# A nanobody at the surface of a DUF1540 domain

The starting design is a 115-residue nanobody that has no clearly defined seat on its target, a DUF1540 domain-containing protein from Eubacterium. All structures here are predicted, and every outcome is computed from their interfaces rather than measured.

Target sequence: MTNLECNVKNCYYNKSSKCCRDGINVEGQDATVIDATYCGDFKEKTEGTTAQACHCNAGPEDTLDVSCEAKNCVFNDNSKCHADKITISGNGAKHESQTECGSFECGCK

Starting nanobody: QLQLVESGGGLVQAGGSMRLSCAASRNDYEYLYGWHRQAPGKQRELVAKIIGDWTDYADSVKGRFTISRDNTKNTVYLQMNSLKVEDTAVYYCAAIDHYSSITYWGQGTQVTVSS

Backbone model:
């Protein structure tokens, strides 16, 4: 379980900088920089419609299951994120490729 | 292999302007293009990125730098205005294939801002 701050305010699942999903998958198998990562679960909020079935539990623990395909990230262990907190960024994103895991750190040589 | 060649760097006085160019060796306009920079003793950092009509900038350069793309020339530009001494760095062009996550880098171009 990882604390998530999501700054992608136009994502269907974003509520108050938190994610309404039980988990997300960070993509970017061969990523060596932040830009090459993305949230694979991004869905554009369109037509002014918000997720009425979004059940963001905004309790004291803002954690969710983060799967991560970015194998080069120092926080990736067995395709799971072990960071205490991550940030998903992407100001005005309309596609998943315009999001990123802002906490990615390459364990690159 | 995609090749990226940066040009336009050099010496400029603080408050000045400079335009960097990044020429791509083939027509891969679906890639995410970006400019990164690395100052002496610091980690390489993202400065600006573009995909399609969408752009994003580091807070330190917002309002001063503009990224743009000429799809007919496979060239990405970085217009840098109101340059500060802290903008001194080697600037690298990057192209990222969204599906493979592979990043292609240019050789870098030095930008030096003198006071």

Numbering is sequential along each chain, not by an antibody scheme. Every substitution is in the binder, and each trial is built on and compared with the template, the best design so far.

## The CDR3 loop

The first trial evaluates serine 100 to leucine and threonine 103 to serine, and the result is a looser predicted binder than the start. Both sit in CDR3, the third binding loop. Neither design can be placed reliably, so contacts cannot explain the difference, and the start remains the template.

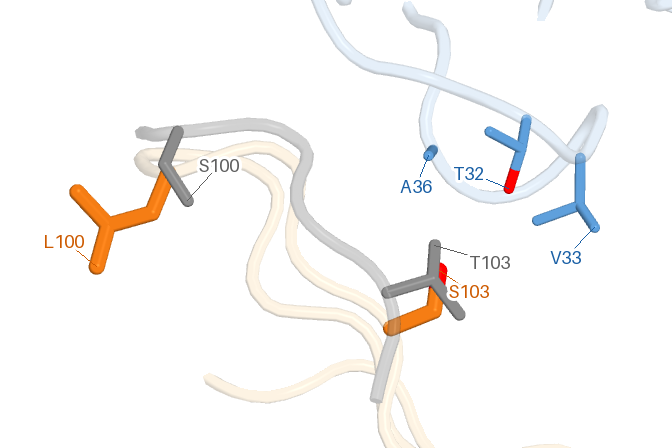
Threonine 103 to serine and serine 100 to leucine, with old side chains in gray, new ones in orange and target Thr32, Val33 and Ala36 in blue. These views use one predicted model apiece and draw its polar contacts as dashes; a bond that most other predictions lack is treated as absent in the text.

## CDR2 and the neighboring loops

Next comes isoleucine 51 to glutamine, and predicted binding rises. The nanobody now takes a definite position, with Gln51 in CDR2 hydrogen bonding to Ser97 and Gln98 in a target helix and resting against the latter. An amide can make bonds that isoleucine's hydrocarbon cannot, which probably suits this polar patch. This variant becomes the template.

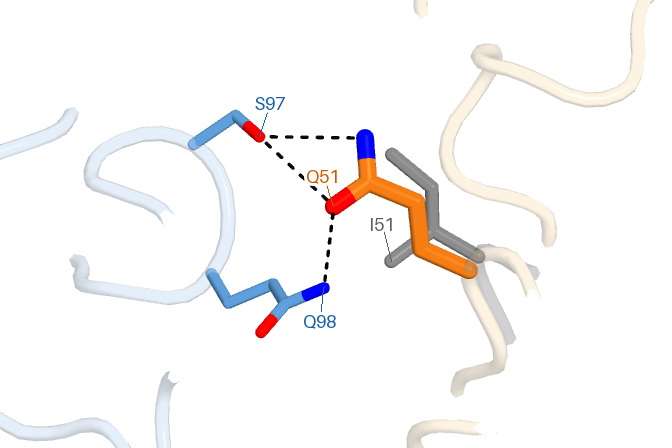
Isoleucine 51 to glutamine, with target Ser97 and Gln98.

Once leucine 32 to isoleucine, aspartate 56 to lysine and serine 101 to leucine are made, the binder is expected to grip far more loosely. In the template, Leu32 of CDR1 lies against target Asp35, Asp56 grazes target Asn91, and Ser101 meets target Gly28 and Asp30. The variant has no dependable placement. Leucine may be too bulky at 101, but the three effects cannot be separated, and none is kept.

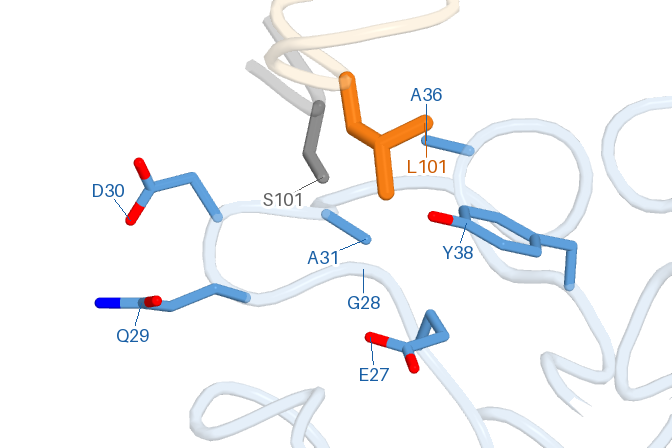
Serine 101 to leucine, laid onto the template's pose, with target Glu27 through Ala31, Ala36 and Tyr38.

When lysine 49 to tyrosine, glutamine 51 to asparagine and aspartate 56 to serine are applied, modelled binding weakens sharply. The template's Lys49 forms a salt bridge with target Glu100, which uncharged tyrosine cannot replace, and asparagine may be too short to reach the target helix. The binder's position becomes uncertain, and the template stands.

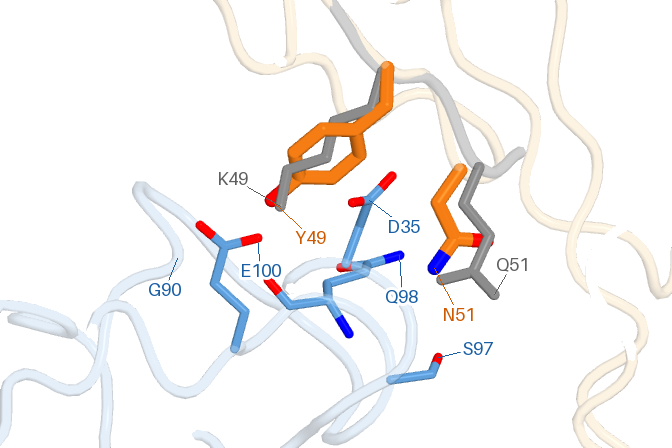
Glutamine 51 to asparagine and lysine 49 to tyrosine, laid onto the template's pose, with target Asp35, Gly90, Ser97, Gln98 and Glu100.

With leucine 32 to valine, isoleucine 96 to tyrosine and threonine 103 to valine in place, the nanobody is predicted to bind much more loosely. The template's Leu32 and Ile96 both press on target Asp35, with Ile96 also reaching Ala36, while Thr103 only skims the target. Valine at 32 might leave a gap and tyrosine might crowd this helix, though the variant's structure is too uncertain to tell. All three are dropped.

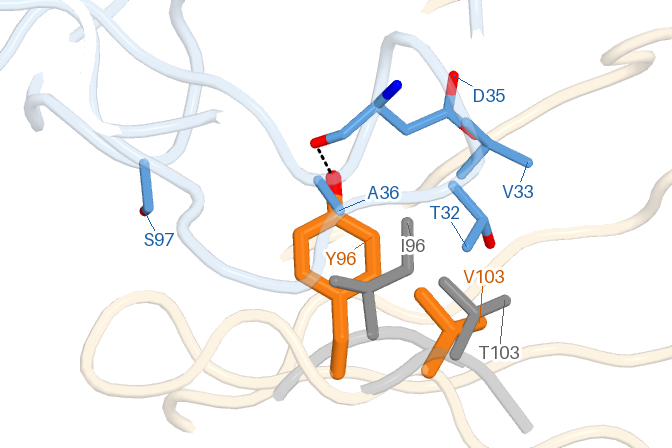
Isoleucine 96 to tyrosine and threonine 103 to valine, with target Thr32, Val33, Asp35, Ala36 and Ser97.

The next trial tests tryptophan 54 to asparagine alone, and yields a far looser predicted binder. Trp54 lies across target Gly90, Ala93 and Gln98 and hydrogen bonds to the backbone of Asn91 and Gly92. A glycine-rich loop exposes its backbone to a broad ring, and asparagine is probably too small to cover it. The binder loses its defined seat, so tryptophan stays.

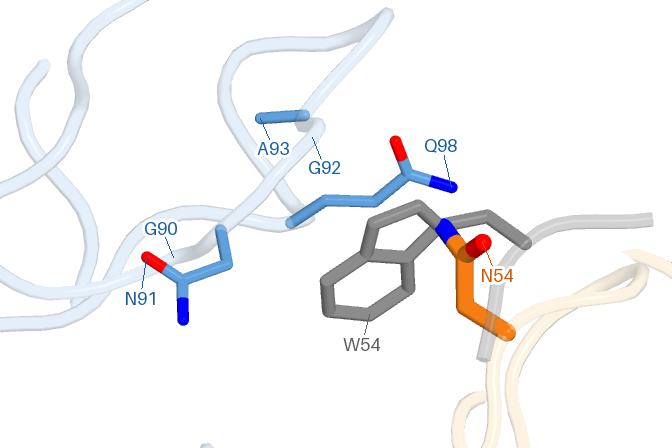
Tryptophan 54 to asparagine, with target Gly90 through Ala93 and Gln98.

## Around the binder's His98

Histidine 98 to phenylalanine is tried with serine 100 to leucine and threonine 103 to serine, and computed binding drops. His98 hydrogen bonds to the backbone of target Asp35 and Ser97 while leaning on Tyr38 and Ser97. Phenylalanine preserves the packing, but its ring cannot make those bonds. Light contacts at binder positions 100 and 103 also fade, as does Ser101's packing against target Asp30, so the cost may be shared. The template is unchanged.

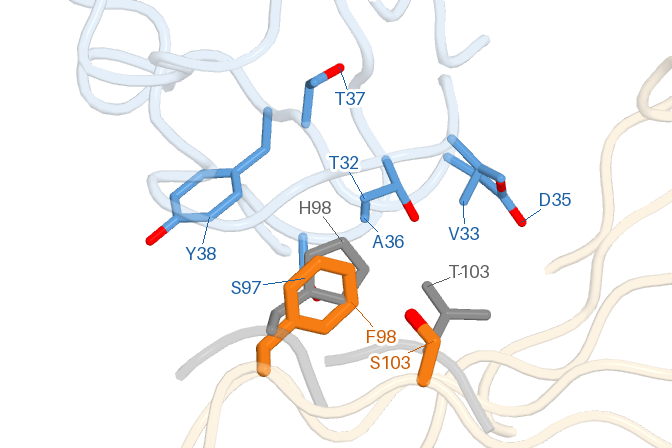
Histidine 98 to phenylalanine and threonine 103 to serine, with target Thr32, Val33, Asp35 through Tyr38 and Ser97.

After leucine 32 to methionine, glutamine 51 to glutamate and histidine 98 to phenylalanine, the expected grip is looser than the template's. No reliable arrangement emerges. Both Glu51 and Phe98 give up side-chain hydrogen bond donors at positions that bonded to target Ser97, which may contribute. The variant is set aside.

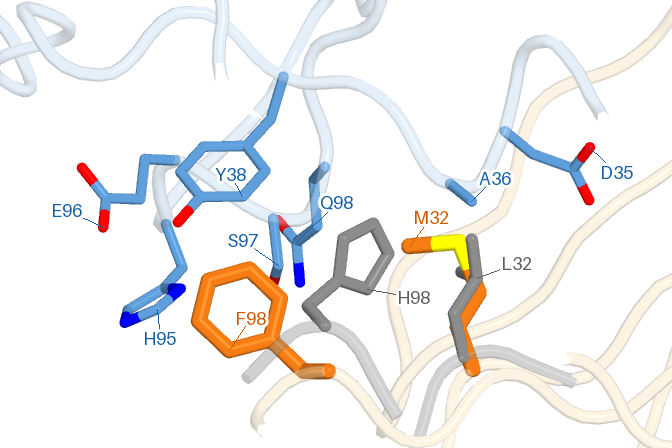
Histidine 98 to phenylalanine and leucine 32 to methionine, with target Asp35, Ala36, Tyr38 and His95 through Gln98.

Applying lysine 49 to histidine, tryptophan 54 to asparagine and histidine 98 to leucine greatly weakens predicted binding. The side chains behind a salt bridge, a broad packing surface and backbone hydrogen bonds all go, and the binder's placement becomes unclear. Asn54 was already very costly alone, so this says little about the other two. Nothing carries forward.

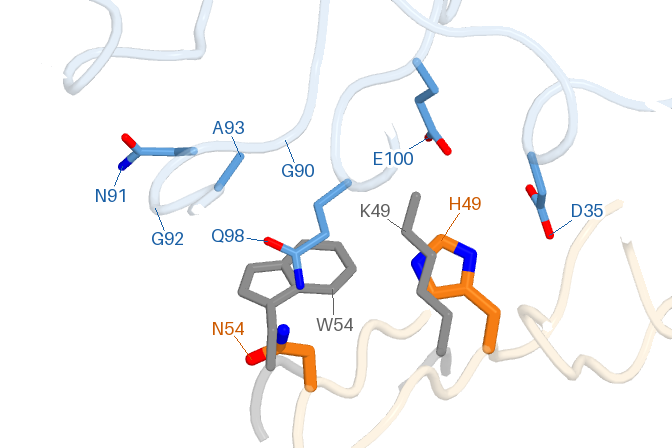
Tryptophan 54 to asparagine and lysine 49 to histidine, with target Asp35, Gly90 through Ala93, Gln98 and Glu100.

Carrying lysine 49 to asparagine, aspartate 56 to tyrosine and histidine 98 to glutamine, the nanobody binds more loosely in the model. Asn49 trades the salt bridge for a hydrogen bond and packing with target Asp35, Tyr56 brushes target Ser89 and Glu100, and Gln98 keeps only packing against target Ser97. The binder's Trp54 also loses hold of target Gly92 and Ala93. The gains apparently fail to cover the losses, and the template stays.

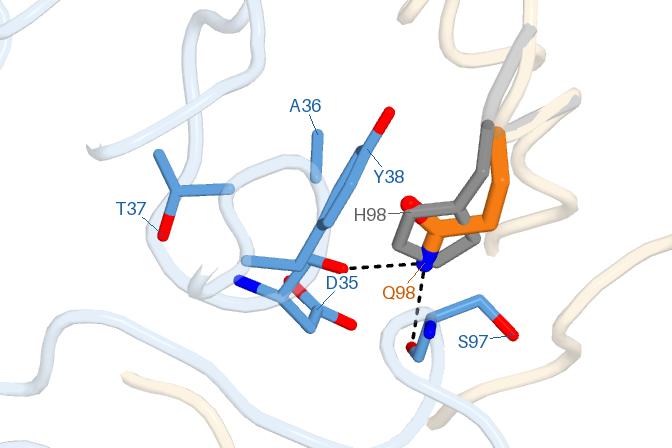
Histidine 98 to glutamine, with target Asp35 through Tyr38 and Ser97.

## CDR1 and the tip of CDR3

Tyrosine 31 to leucine and serine 100 to arginine are evaluated together, and give a tighter predicted binder. Neither new side chain touches the target consistently, and Ser100's faint contact with target Asp30 disappears. Nearby, however, the binder's Tyr99 gains a hydrogen bond to target Glu96, and Ser101 gains one to the backbone of target Asp30. The benefit may be indirect, through the way CDR3 settles. Both substitutions enter the template.

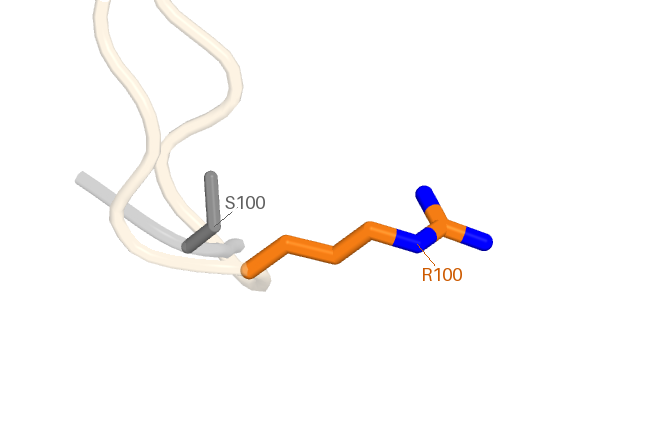
Serine 100 to arginine, with no target residue close enough to be drawn.

Next are isoleucine 96 to valine, tyrosine 99 to phenylalanine and serine 101 to valine, and modelled binding falls steeply. These trim the side chain lying on target Asp35 and Ala36, and remove hydroxyls from Tyr99, which bonded to target His95 and Glu96, and Ser101, which bonded to target Asp30. With no trustworthy structure for the variant, the main cause is unresolved. The template is retained.

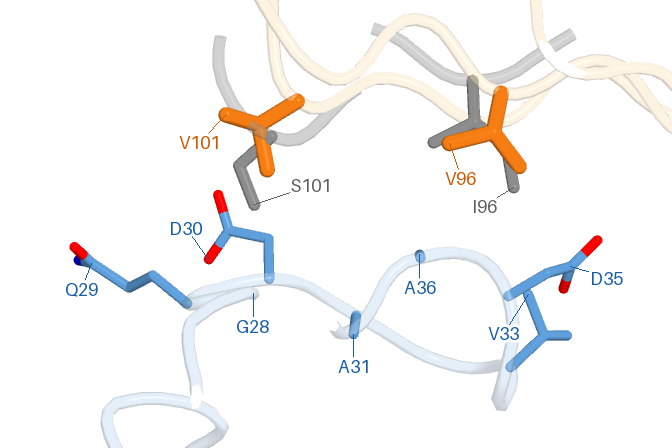
Isoleucine 96 to valine and serine 101 to valine, with target Gly28 through Ala31, Val33, Asp35 and Ala36.

Once tyrosine 29 to aspartate, leucine 31 to tyrosine and tyrosine 99 to arginine are made, the binder is expected to grip more tightly. None of the new residues makes a lasting target contact, and position 99 gives up target Tyr38, His95 and Glu96. The binder's Ser101 adds a hydrogen bond to the backbone of target Gln29, but the contacts do not fully explain the gain. This becomes the template, with tyrosine restored at 31.

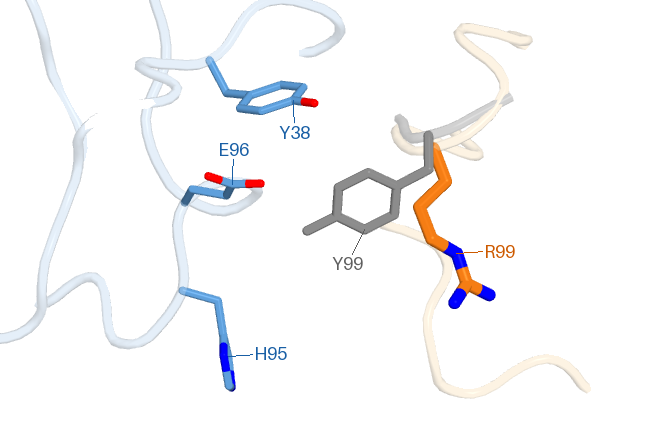
Tyrosine 99 to arginine, with target Tyr38, His95 and Glu96.

## Around the target's Asp35

When leucine 32 to arginine and threonine 55 to isoleucine are applied, predicted binding weakens greatly. Arg32 keeps the packing against target Asp35, adds salt bridges to Asp35 and Glu100, and bonds to the backbone of Asp35 and Ser97. Position 55 stays out of steady contact.

Elsewhere, the binder's framework residues His36 and Leu46 lose their packing against target Val33 and Asp35, respectively, and Gln51 swaps its hydrogen bond to target Gln98 for one involving backbone. The long arginine may make its bonds at the expense of the surrounding fit. Neither substitution is kept.

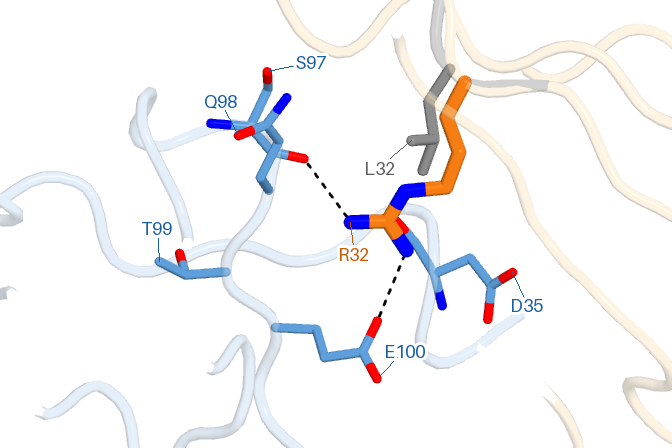
Leucine 32 to arginine, with target Asp35 and Ser97 through Glu100.

With histidine 98 to threonine, serine 101 to asparagine and threonine 103 to lysine, the nanobody is predicted to bind far more loosely. His98 and Ser101 both bond to target backbone in the template, while Thr103 grazes target Ala36. Threonine may fall short at 98 and the larger residues may fit poorly, but the variant cannot be placed with confidence. The template holds.

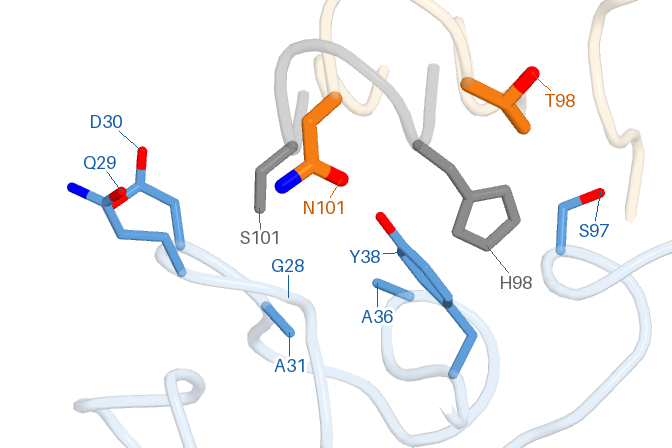
Histidine 98 to threonine and serine 101 to asparagine, laid onto the template's pose, with target Gly28 through Ala31, Ala36, Tyr38 and Ser97.

Histidine 98 to phenylalanine and threonine 103 to serine are tested as a pair, and the result is a much looser predicted binder. Phe98 sits against target Ala36, Tyr38 and Ser97 as histidine did, and Ser103 still grazes Ala36. Missing are the hydrogen bonds from binder positions 98 and 101 to the backbone of target Asp35 and Gln29, respectively, which suggests that packing alone is not enough here. The pair is dropped.

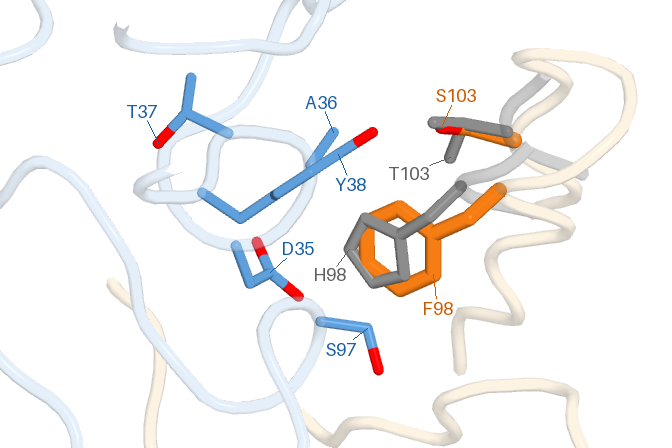
Histidine 98 to phenylalanine and threonine 103 to serine, with target Asp35 through Tyr38 and Ser97.

## The whole interface

The best design carries tyrosine 29 to aspartate, isoleucine 51 to glutamine, tyrosine 99 to arginine and serine 100 to arginine. Its predicted binding is far better than the start's, and its interface is modelled with confidence.

Final nanobody: QLQLVESGGGLVQAGGSMRLSCAASRNDDEYLYGWHRQAPGKQRELVAKIQGDWTDYADSVKGRFTISRDNTKNTVYLQMNSLKVEDTAVYYCAAIDHRRSITYWGQGTQVTVSS

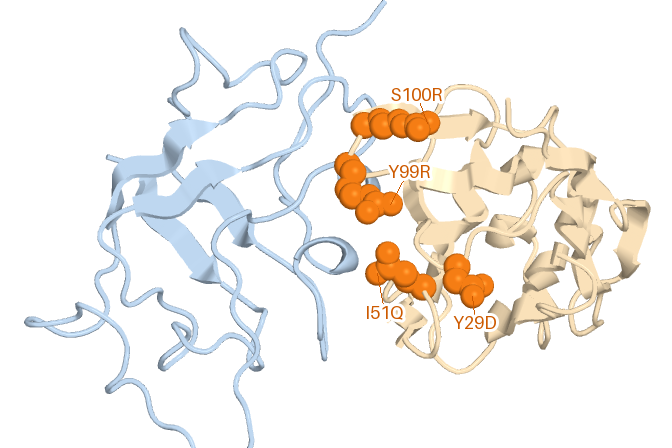
The final complex, with the target in pale blue, the binder in pale orange and side chains that differ from the start as orange spheres.

In CDR2, the predictions favor glutamine at 51 to bond with target Ser97 and Gln98, and tryptophan at 54 to cover the glycine-rich target loop. Only these two preferences rest on single substitutions. Grouped trials also support a positive lysine at 49 opposite target Glu100.

Around the target's Val33 to Ala36, the favored surface is largely hydrophobic: the binder's Leu32 and Ile96, with the untested framework residues Leu46, Trp105 and His36, the last also bonding to Asp35. In CDR3, the predictions favor side chains that bond to target backbone, namely a polar histidine ring at 98 for Asp35 and a small serine at 101 for Gln29 and Asp30.

Binder positions 29, 99 and 100 accept charged residues that make no steady contact. The predictions argue against shrinking Trp54 and, less directly, against nonpolar replacements at 98 or 101, reshaping Ile96, or putting arginine at 32, even though it offers new salt bridges.